Researcher: The target is an archaeal MoaF-like domain-containing protein, possibly just one domain of it. The site spans several strands and loops, mixing aromatic and polar side chains.

Target sequence: MRDFVGTTFEHEWTEGAYTGVIYRVEFISDTMLRWTGIAGFAKGRSDIQKYTLQKINDTISQFSWLANDGLSVIITYNFVTMRSFGVISTKTEQHVLRGSLRKLNSQ

Starting nanobody, numbered sequentially: QVQLQESGGGLVQAGESLRLSCAASGGTSSIIAMGWFRQAPGKEREFVASIQVGDGSTYAMDFVKGRFTISRDNSKNTLYLQMNSLKPEDTAVYYCAAAVSSGSGSSGVFPIYWGQGTQVTVSS

In silico complex, binder last:
Amino acid sequence: MRDFVGTTFEHEWTEGAYTGVIYRVEFISDTMLRWTGIAGFAKGRSDIQKYTLQKINDTISQFSWLANDGLSVIITYNFVTMRSFGVISTKTEQHVLRGSLRKLNSQ
Amino acid sequence: QVQLQESGGGLVQAGESLRLSCAASGGTSSIIAMGWFRQAPGKEREFVASIQVGDGSTYAMDFVKGRFTISRDNSKNTLYLQMNSLKPEDTAVYYCAAAVSSGSGSSGVFPIYWGQGTQVTVSS
């Protein structure tokens, strides 16, 4: 499977508590990404996020990080089906999410 | 740790108004955005409206546009949702949520803190 570094995707959560949240994800490197909120709770915000990459196979990769106050984010992309799967955990709640991706032309 | 407490829910007739409040306490200086979500019986939780702490800009979903107004009193760390022209389909538990700044990035995509919820019931 091709390297996703340098590629931007538009990502939408379509199932779970964050349904309708849309953001762009630019993979700057295999440890850094930039997200930009397009719709829903994230709209109007942007930031750079350090992440841990785990390649599952040539088509599936997992991106994970810890954020302030114990938020755990695990997101899996399937680059063939263009589907995503998320587990977002806090100290008191866990949210299981499913979403979709669309590759954007990065120029 | 940030704690969020909602209040102001209740039973009202269609066409009436309610104002929800969410008091934030604890480490509130790290909050960058707050919002309201709702969950109707048998449905998934859904986003309603948000406000950015820094510049006060707001965003609301189309299904409440023109009827619901989100606002925040910075001096009291209190988030509000003014709900006008209520409809039976607005019946739900309403949750306050907050995102905080991250030393390593993007906690702002996802709320980290949730309130316990307040029930709004709109009868026809």

Modeller: All structures and binding outcomes here are predicted, not measured. Each design changes the nanobody that is the running best and is compared with it.

Researcher: What's the binding outcome of Gln52 to Asn, in CDR2?

Modeller: A predicted improvement. Glutamine hydrogen-bonds to the backbone of target Gly44 and rests against Arg45. Asparagine keeps that packing and bonds instead to the target's Lys43 backbone and Arg45, so the shorter amide seems better placed. This becomes the running best.

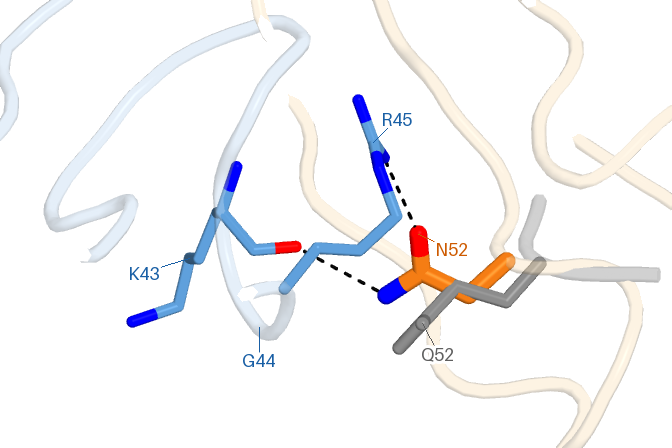
Gln52 to Asn beside target Lys43, Gly44 and Arg45, with the old side chain gray, the new orange and the target blue. Dashes in these pictures mark polar contacts in a single prediction; the text counts only contacts that most of the models share.

Researcher: Characterise the effect of Ser102 to Leu with Val109 to Ile, both in CDR3.

Modeller: Favourable: predicted binding improves. Serine only grazes target Asn68, whereas leucine lies against Asn68 and Asp69 and bonds to Asn68 through its backbone. Isoleucine keeps valine's contacts with target Tyr23 and Trp35. Added hydrophobic surface may help, though neither change can be credited alone. Both carry forward.

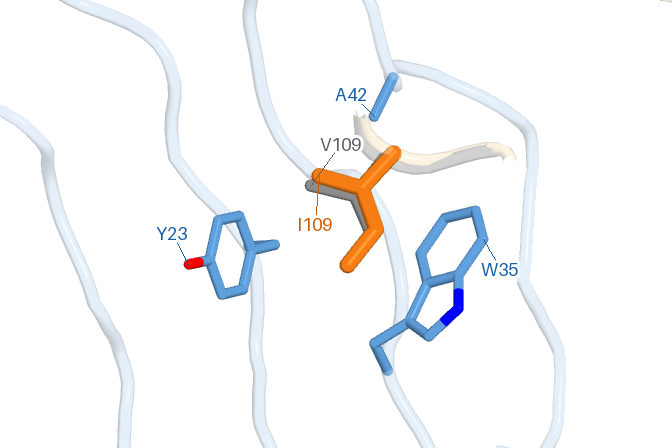
Val109 to Ile beside target Tyr23, Trp35 and Ala42.

Researcher: Rate Pro111 to Phe with Ile112 to Val, also in CDR3, for affinity.

Modeller: Strongly negative, most likely. Proline sits against target Tyr18 and Phe41, and isoleucine against Asp69, Gly70, Leu71 and Thr90. The variant has no reliable pose to compare. Replacing a compact, rigid proline could distort the loop, but that is conjecture. Both are dropped.

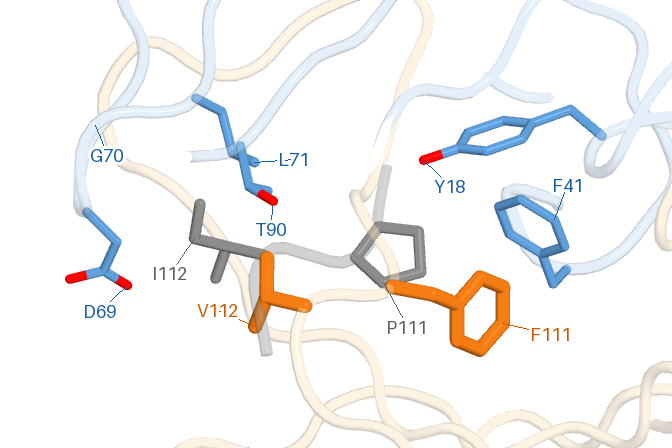
Pro111 to Phe and Ile112 to Val near target Tyr18, Phe41, Asp69 and Leu71.

Researcher: What is the expected outcome of Gly103 to Ile with Phe110 to Arg, in CDR3?

Modeller: Probably greatly diminished binding. Glycine only brushes target Asn68, while phenylalanine nestles among Tyr18, Leu71, Val73 and Ile88. The variant cannot be placed with confidence. A charge in that hydrophobic pocket is a plausible cause, as is lost glycine flexibility. Neither stays.

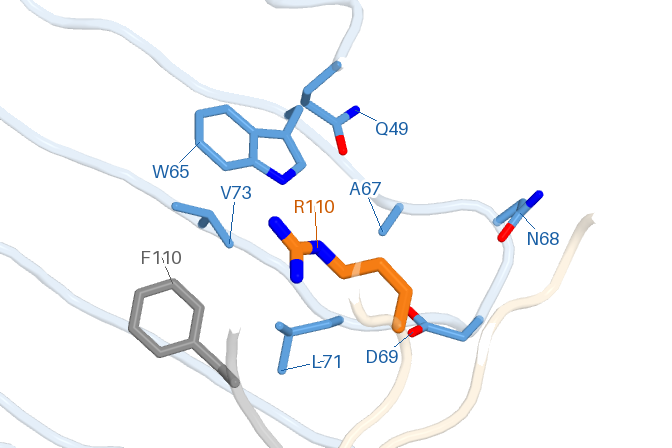
Phe110 to Arg, laid onto the earlier design's pose, near target Trp65, Asp69, Leu71 and Val73.

Researcher: What about Val100 to Arg with Phe110 to Ile, in the same loop?

Modeller: A large predicted reduction. Valine leans on target Asp69, which arginine hardly reaches despite its opposite charge. Isoleucine retains target Tyr18, Leu71 and Ile88 but loses Val73, perhaps underfilling the pocket. The running best stands.

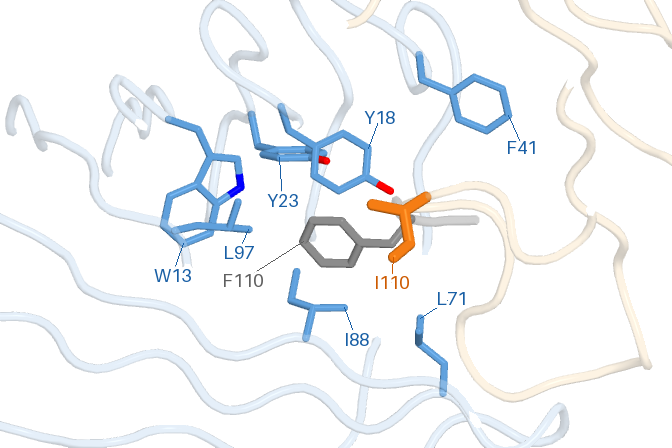
Phe110 to Ile among target Tyr18, Leu71 and Ile88.

Researcher: Characterise Val100 to Asn with Ser107 to Leu, again in CDR3.

Modeller: Very unfavourable for predicted binding. Asparagine largely gives up valine's contact with target Asp69. Serine skims the target around Gln49 and Trp65, while leucine reaches Trp35, Trp65 and Ile75. Binder Asn52 meanwhile loses its bond to the target's Lys43 backbone, so the new packing may displace the nanobody. Both are discarded.

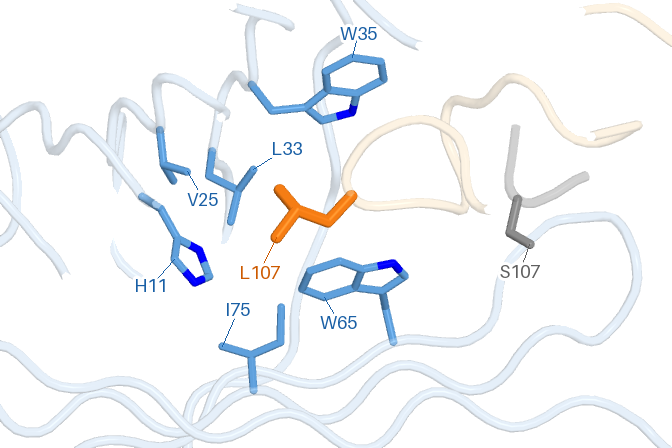
Ser107 to Leu, with the old binder laid onto the new pose, near target Trp35, Trp65 and Ile75.

Researcher: Rate Val100 to Ile with Ile109 to Thr.

Modeller: Negative, most likely. Isoleucine at 100 still meets target Asp69. Threonine keeps target Trp35 and gains Ala42 but loses Tyr23, and binder Phe110 slips off target Val73. A smaller, polar residue may suit this aromatic patch less well, though the changes aren't separated. Neither is kept.

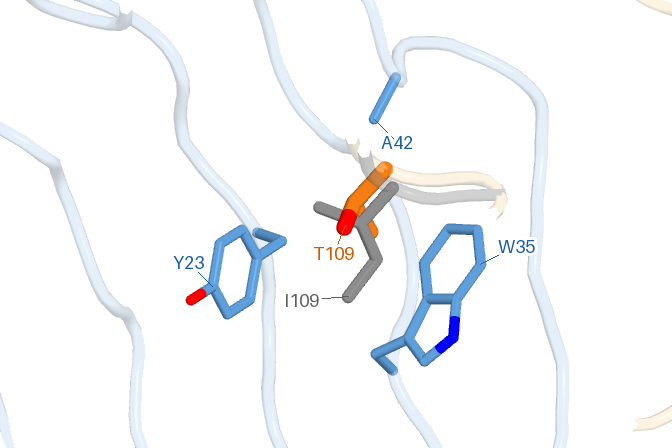
Ile109 to Thr beside target Tyr23, Trp35 and Ala42.

Researcher: What is expected of Tyr59 to Ile, in CDR2?

Modeller: Probably much weaker binding. Tyrosine covers target Ala39, Gly40 and Lys43, while isoleucine reaches only Lys43. A flat ring presumably fits the exposed backbone there better than a branched chain. Tyrosine stays.

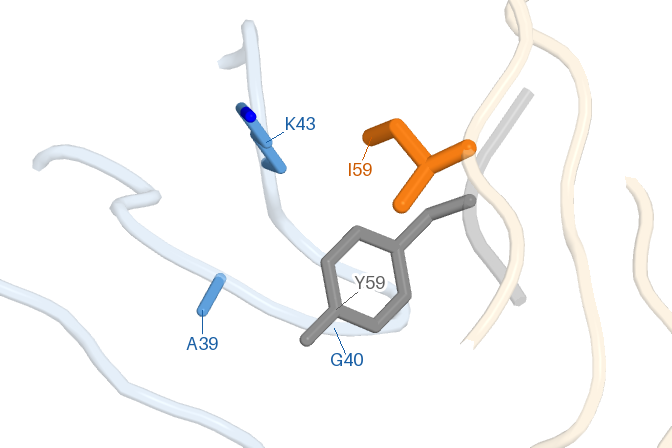
Tyr59 to Ile beside target Ala39, Gly40 and Lys43.

Researcher: What's the outcome of Ser50 to Tyr, in CDR2, with Ile112 to Ser?

Modeller: A predicted improvement. Serine at 50 touches only target Phe41. Tyrosine extends along Gly40 to Lys43 and hydrogen-bonds to the Lys43 backbone and Arg45, apparently taking over from binder Asn52. Ser112 trades isoleucine's packing for a hydrogen bond to target Asp69, and binder Ser107 gains bonds to target Gln49 and Trp65. The pair enters the running best.

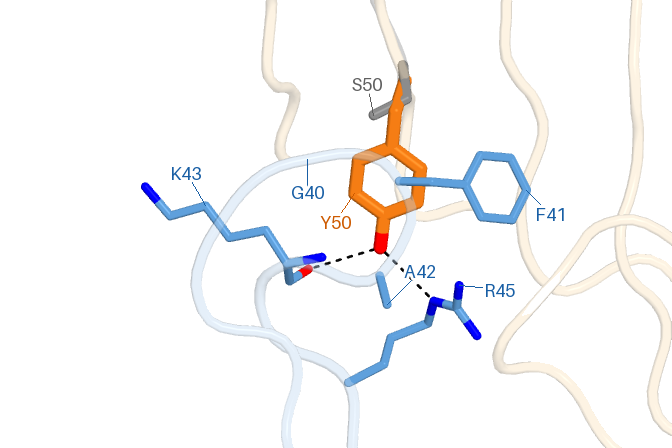
Ser50 to Tyr along target Gly40 to Lys43 and Arg45.

Researcher: Characterise Tyr50 to Ser with Leu102 to Ser.

Modeller: Unfavourable: predicted binding suffers. Position 50 again touches only target Phe41, although binder Asn52 recovers its hydrogen bonds. Ser102 keeps the backbone bond to target Asn68 but loses leucine's contact with Asp69. Lost packing could explain it. Neither reversion is adopted.

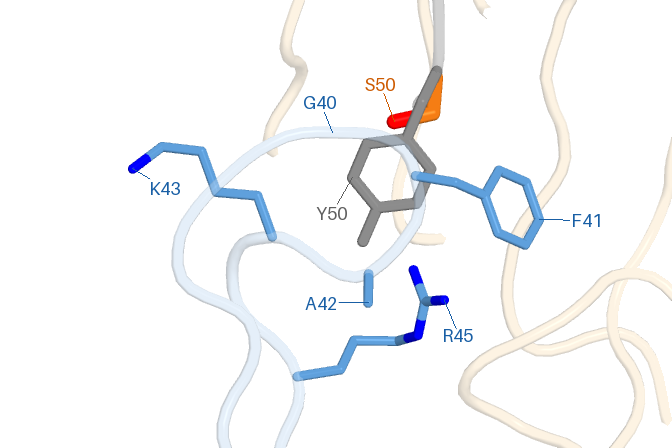
Tyr50 to Ser near target Phe41, Lys43 and Arg45.

Researcher: Rate Gly108 to Ala with Ser112 to Val, in CDR3.

Modeller: Strongly negative, most likely. Alanine preserves glycine's backbone bond to target Arg45. Valine swaps serine's hydrogen bond to target Asp69 for packing against Asp69 and Leu71. Binder Phe110 also loses contact with target Trp13, suggesting a shifted loop. Both are dropped.

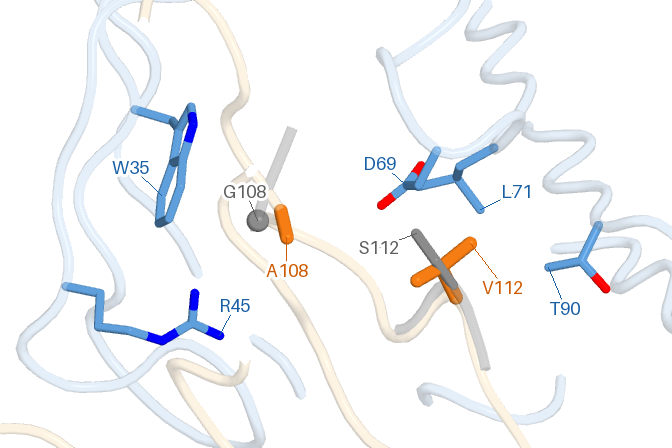
Gly108 to Ala and Ser112 to Val near target Trp35, Arg45, Asp69 and Leu71.

Researcher: What is expected of Gly105 to Leu, in CDR3?

Modeller: Probably greatly diminished binding. Glycine bonds backbone to backbone with target Asn68, which leucine scarcely contacts. Binder Ser106 and Ser107 also lose bonds to target Asn68 and Gln49, respectively. The loop may need a shape here that glycine adopts more easily. Glycine remains.

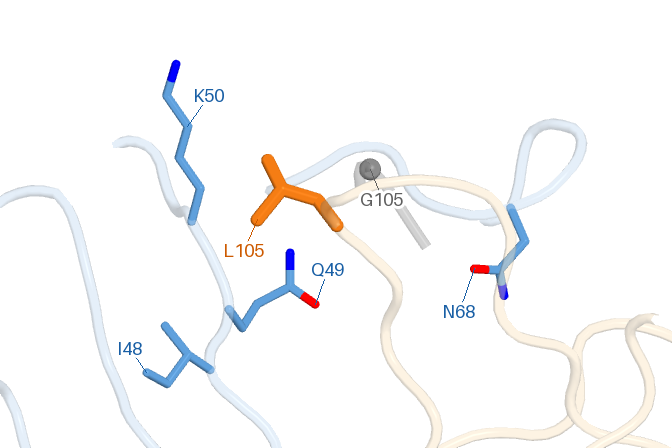
Gly105 to Leu near target Gln49 and Asn68.

Researcher: And the outcome of Ala99 to Glu, at the start of CDR3?

Modeller: A large predicted reduction. Like alanine, glutamate touches target Phe41, and it adds a salt bridge to Arg45. But binder Tyr50, Asn52 and Val100 lose packing against target Ala42, Arg45 and Asp69, respectively. Crowding and the cost of burying a charge may outweigh the bridge. Alanine stays.

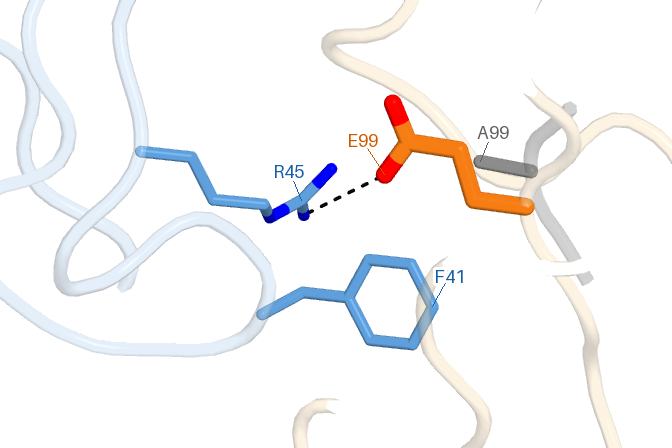
Ala99 to Glu beside target Phe41 and Arg45.

Researcher: Characterise Gly103 to Leu with Phe110 to Met.

Modeller: Very unfavourable for predicted binding. Glycine grazes target Asn68, and leucine finds no lasting partner. Methionine keeps target Tyr18 and Ile88 but gives up Trp13, Leu71 and Val73. A flexible chain may fill the pocket less well than a ring, though Phe110 is never changed alone in these comparisons. Neither carries forward.

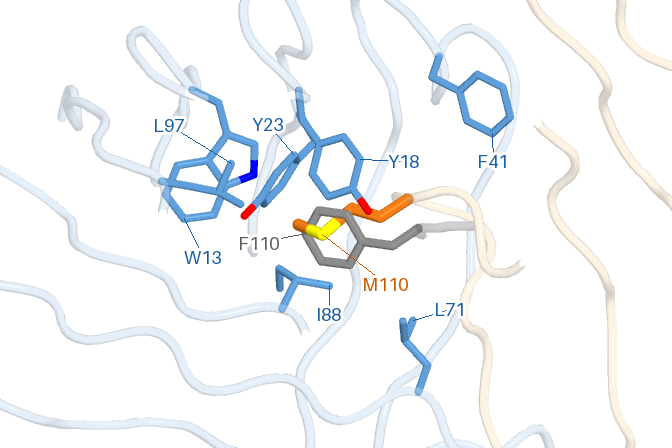
Phe110 to Met among target Trp13, Tyr18, Leu71 and Ile88.

Researcher: Rate Tyr50 to Ser by itself.

Modeller: Negative, most likely. Serine retains only target Phe41, and binder Asn52 resumes bonding to the target's Lys43 backbone and Arg45 without making up the loss. This isolates a benefit from tyrosine, plausibly its broader packing, so it stays.

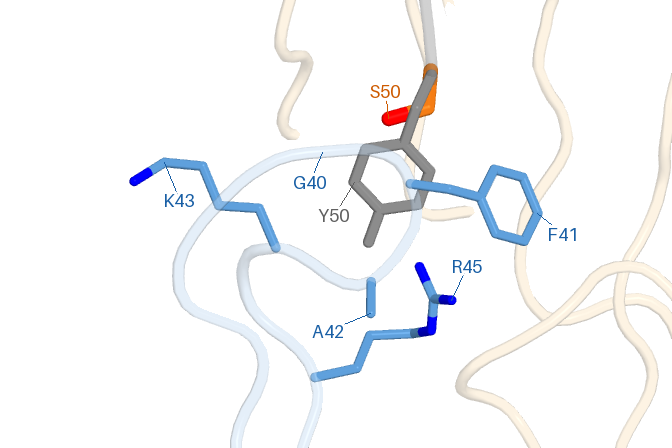
Tyr50 to Ser near target Gly40 to Lys43 and Arg45.

Researcher: What is expected of Tyr59 to Ile with Leu102 to Gln?

Modeller: Probably much weaker binding. Isoleucine loses target Ala39 and Lys43 and only skims Gly40. Glutamine touches target Asn68 and Asp69 but lacks leucine's backbone bond to Asn68. Ile59 alone was very costly earlier, so glutamine's share is unclear. Both are discarded.

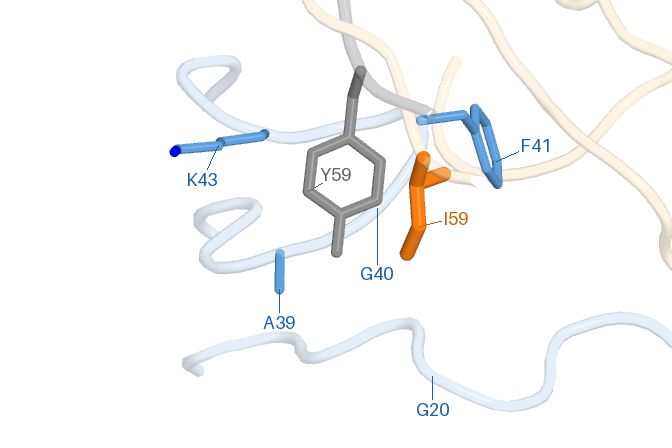
Tyr59 to Ile near target Ala39, Gly40 and Lys43.

Researcher: What's the outcome of Gly108 to Ala alone?

Modeller: A predicted reduction. The backbone bond to target Arg45 survives, but binder Gly105 and Ser106 lose bonds to target Asn68, and Ser107 to Gln49. Even a methyl group seems to disturb the loop. The larger drop alongside Val112 suggests valine added its own cost. Glycine stays.

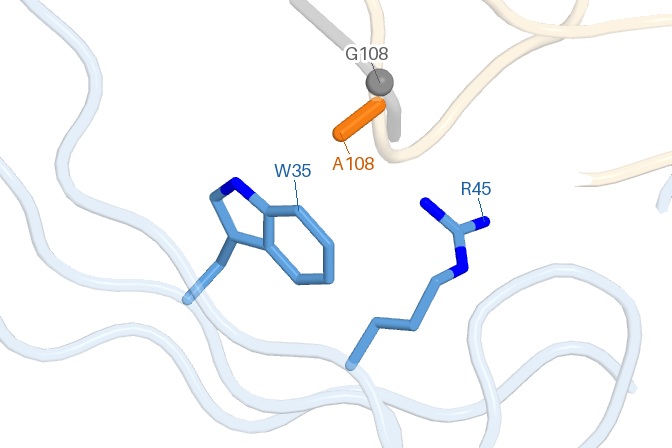
Gly108 to Ala beside target Trp35 and Arg45.

Researcher: Which design is best overall?

Modeller: The one carrying Tyr50, Asn52, Leu102, Ile109 and Ser112. It has a confidently modelled interface and is predicted to bind far better than the start.

Final sequence: QVQLQESGGGLVQAGESLRLSCAASGGTSSIIAMGWFRQAPGKEREFVAYINVGDGSTYAMDFVKGRFTISRDNSKNTLYLQMNSLKPEDTAVYYCAAAVSLGSGSSGIFPSYWGQGTQVTVSS

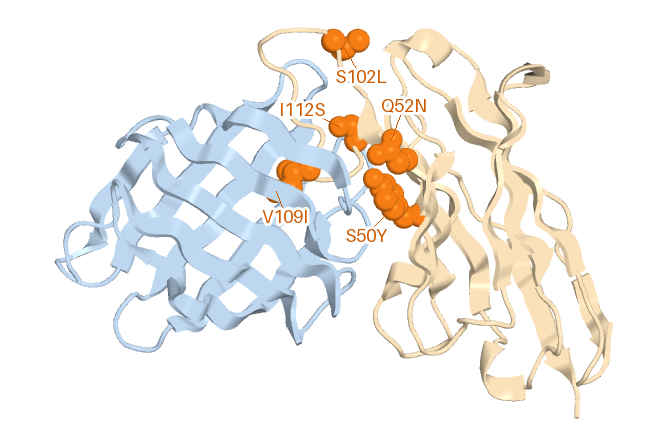
The final complex, with the target pale blue, the binder pale orange and side chains that differ from the start as orange spheres.

Researcher: What does this target want from a binder?

Modeller: The predictions favour tyrosines at binder positions 50 and 59, covering the target's Ala39 to Lys43 stretch. With less certainty, since these were changed in pairs, they favour Phe110 in the hydrophobic pocket, Ile109 against target Tyr23 and Trp35, Pro111 against target Tyr18 and Phe41, and Ser112 bonding to target Asp69.

They also favour keeping binder Ala99 small and positions 105 and 108 as glycine, which appears to preserve CDR3's hydrogen bonds to target Asn68 and Gln49. Avoid bulk in that stretch, charge at 99 or 110, and new contacts that come at the expense of neighbouring ones.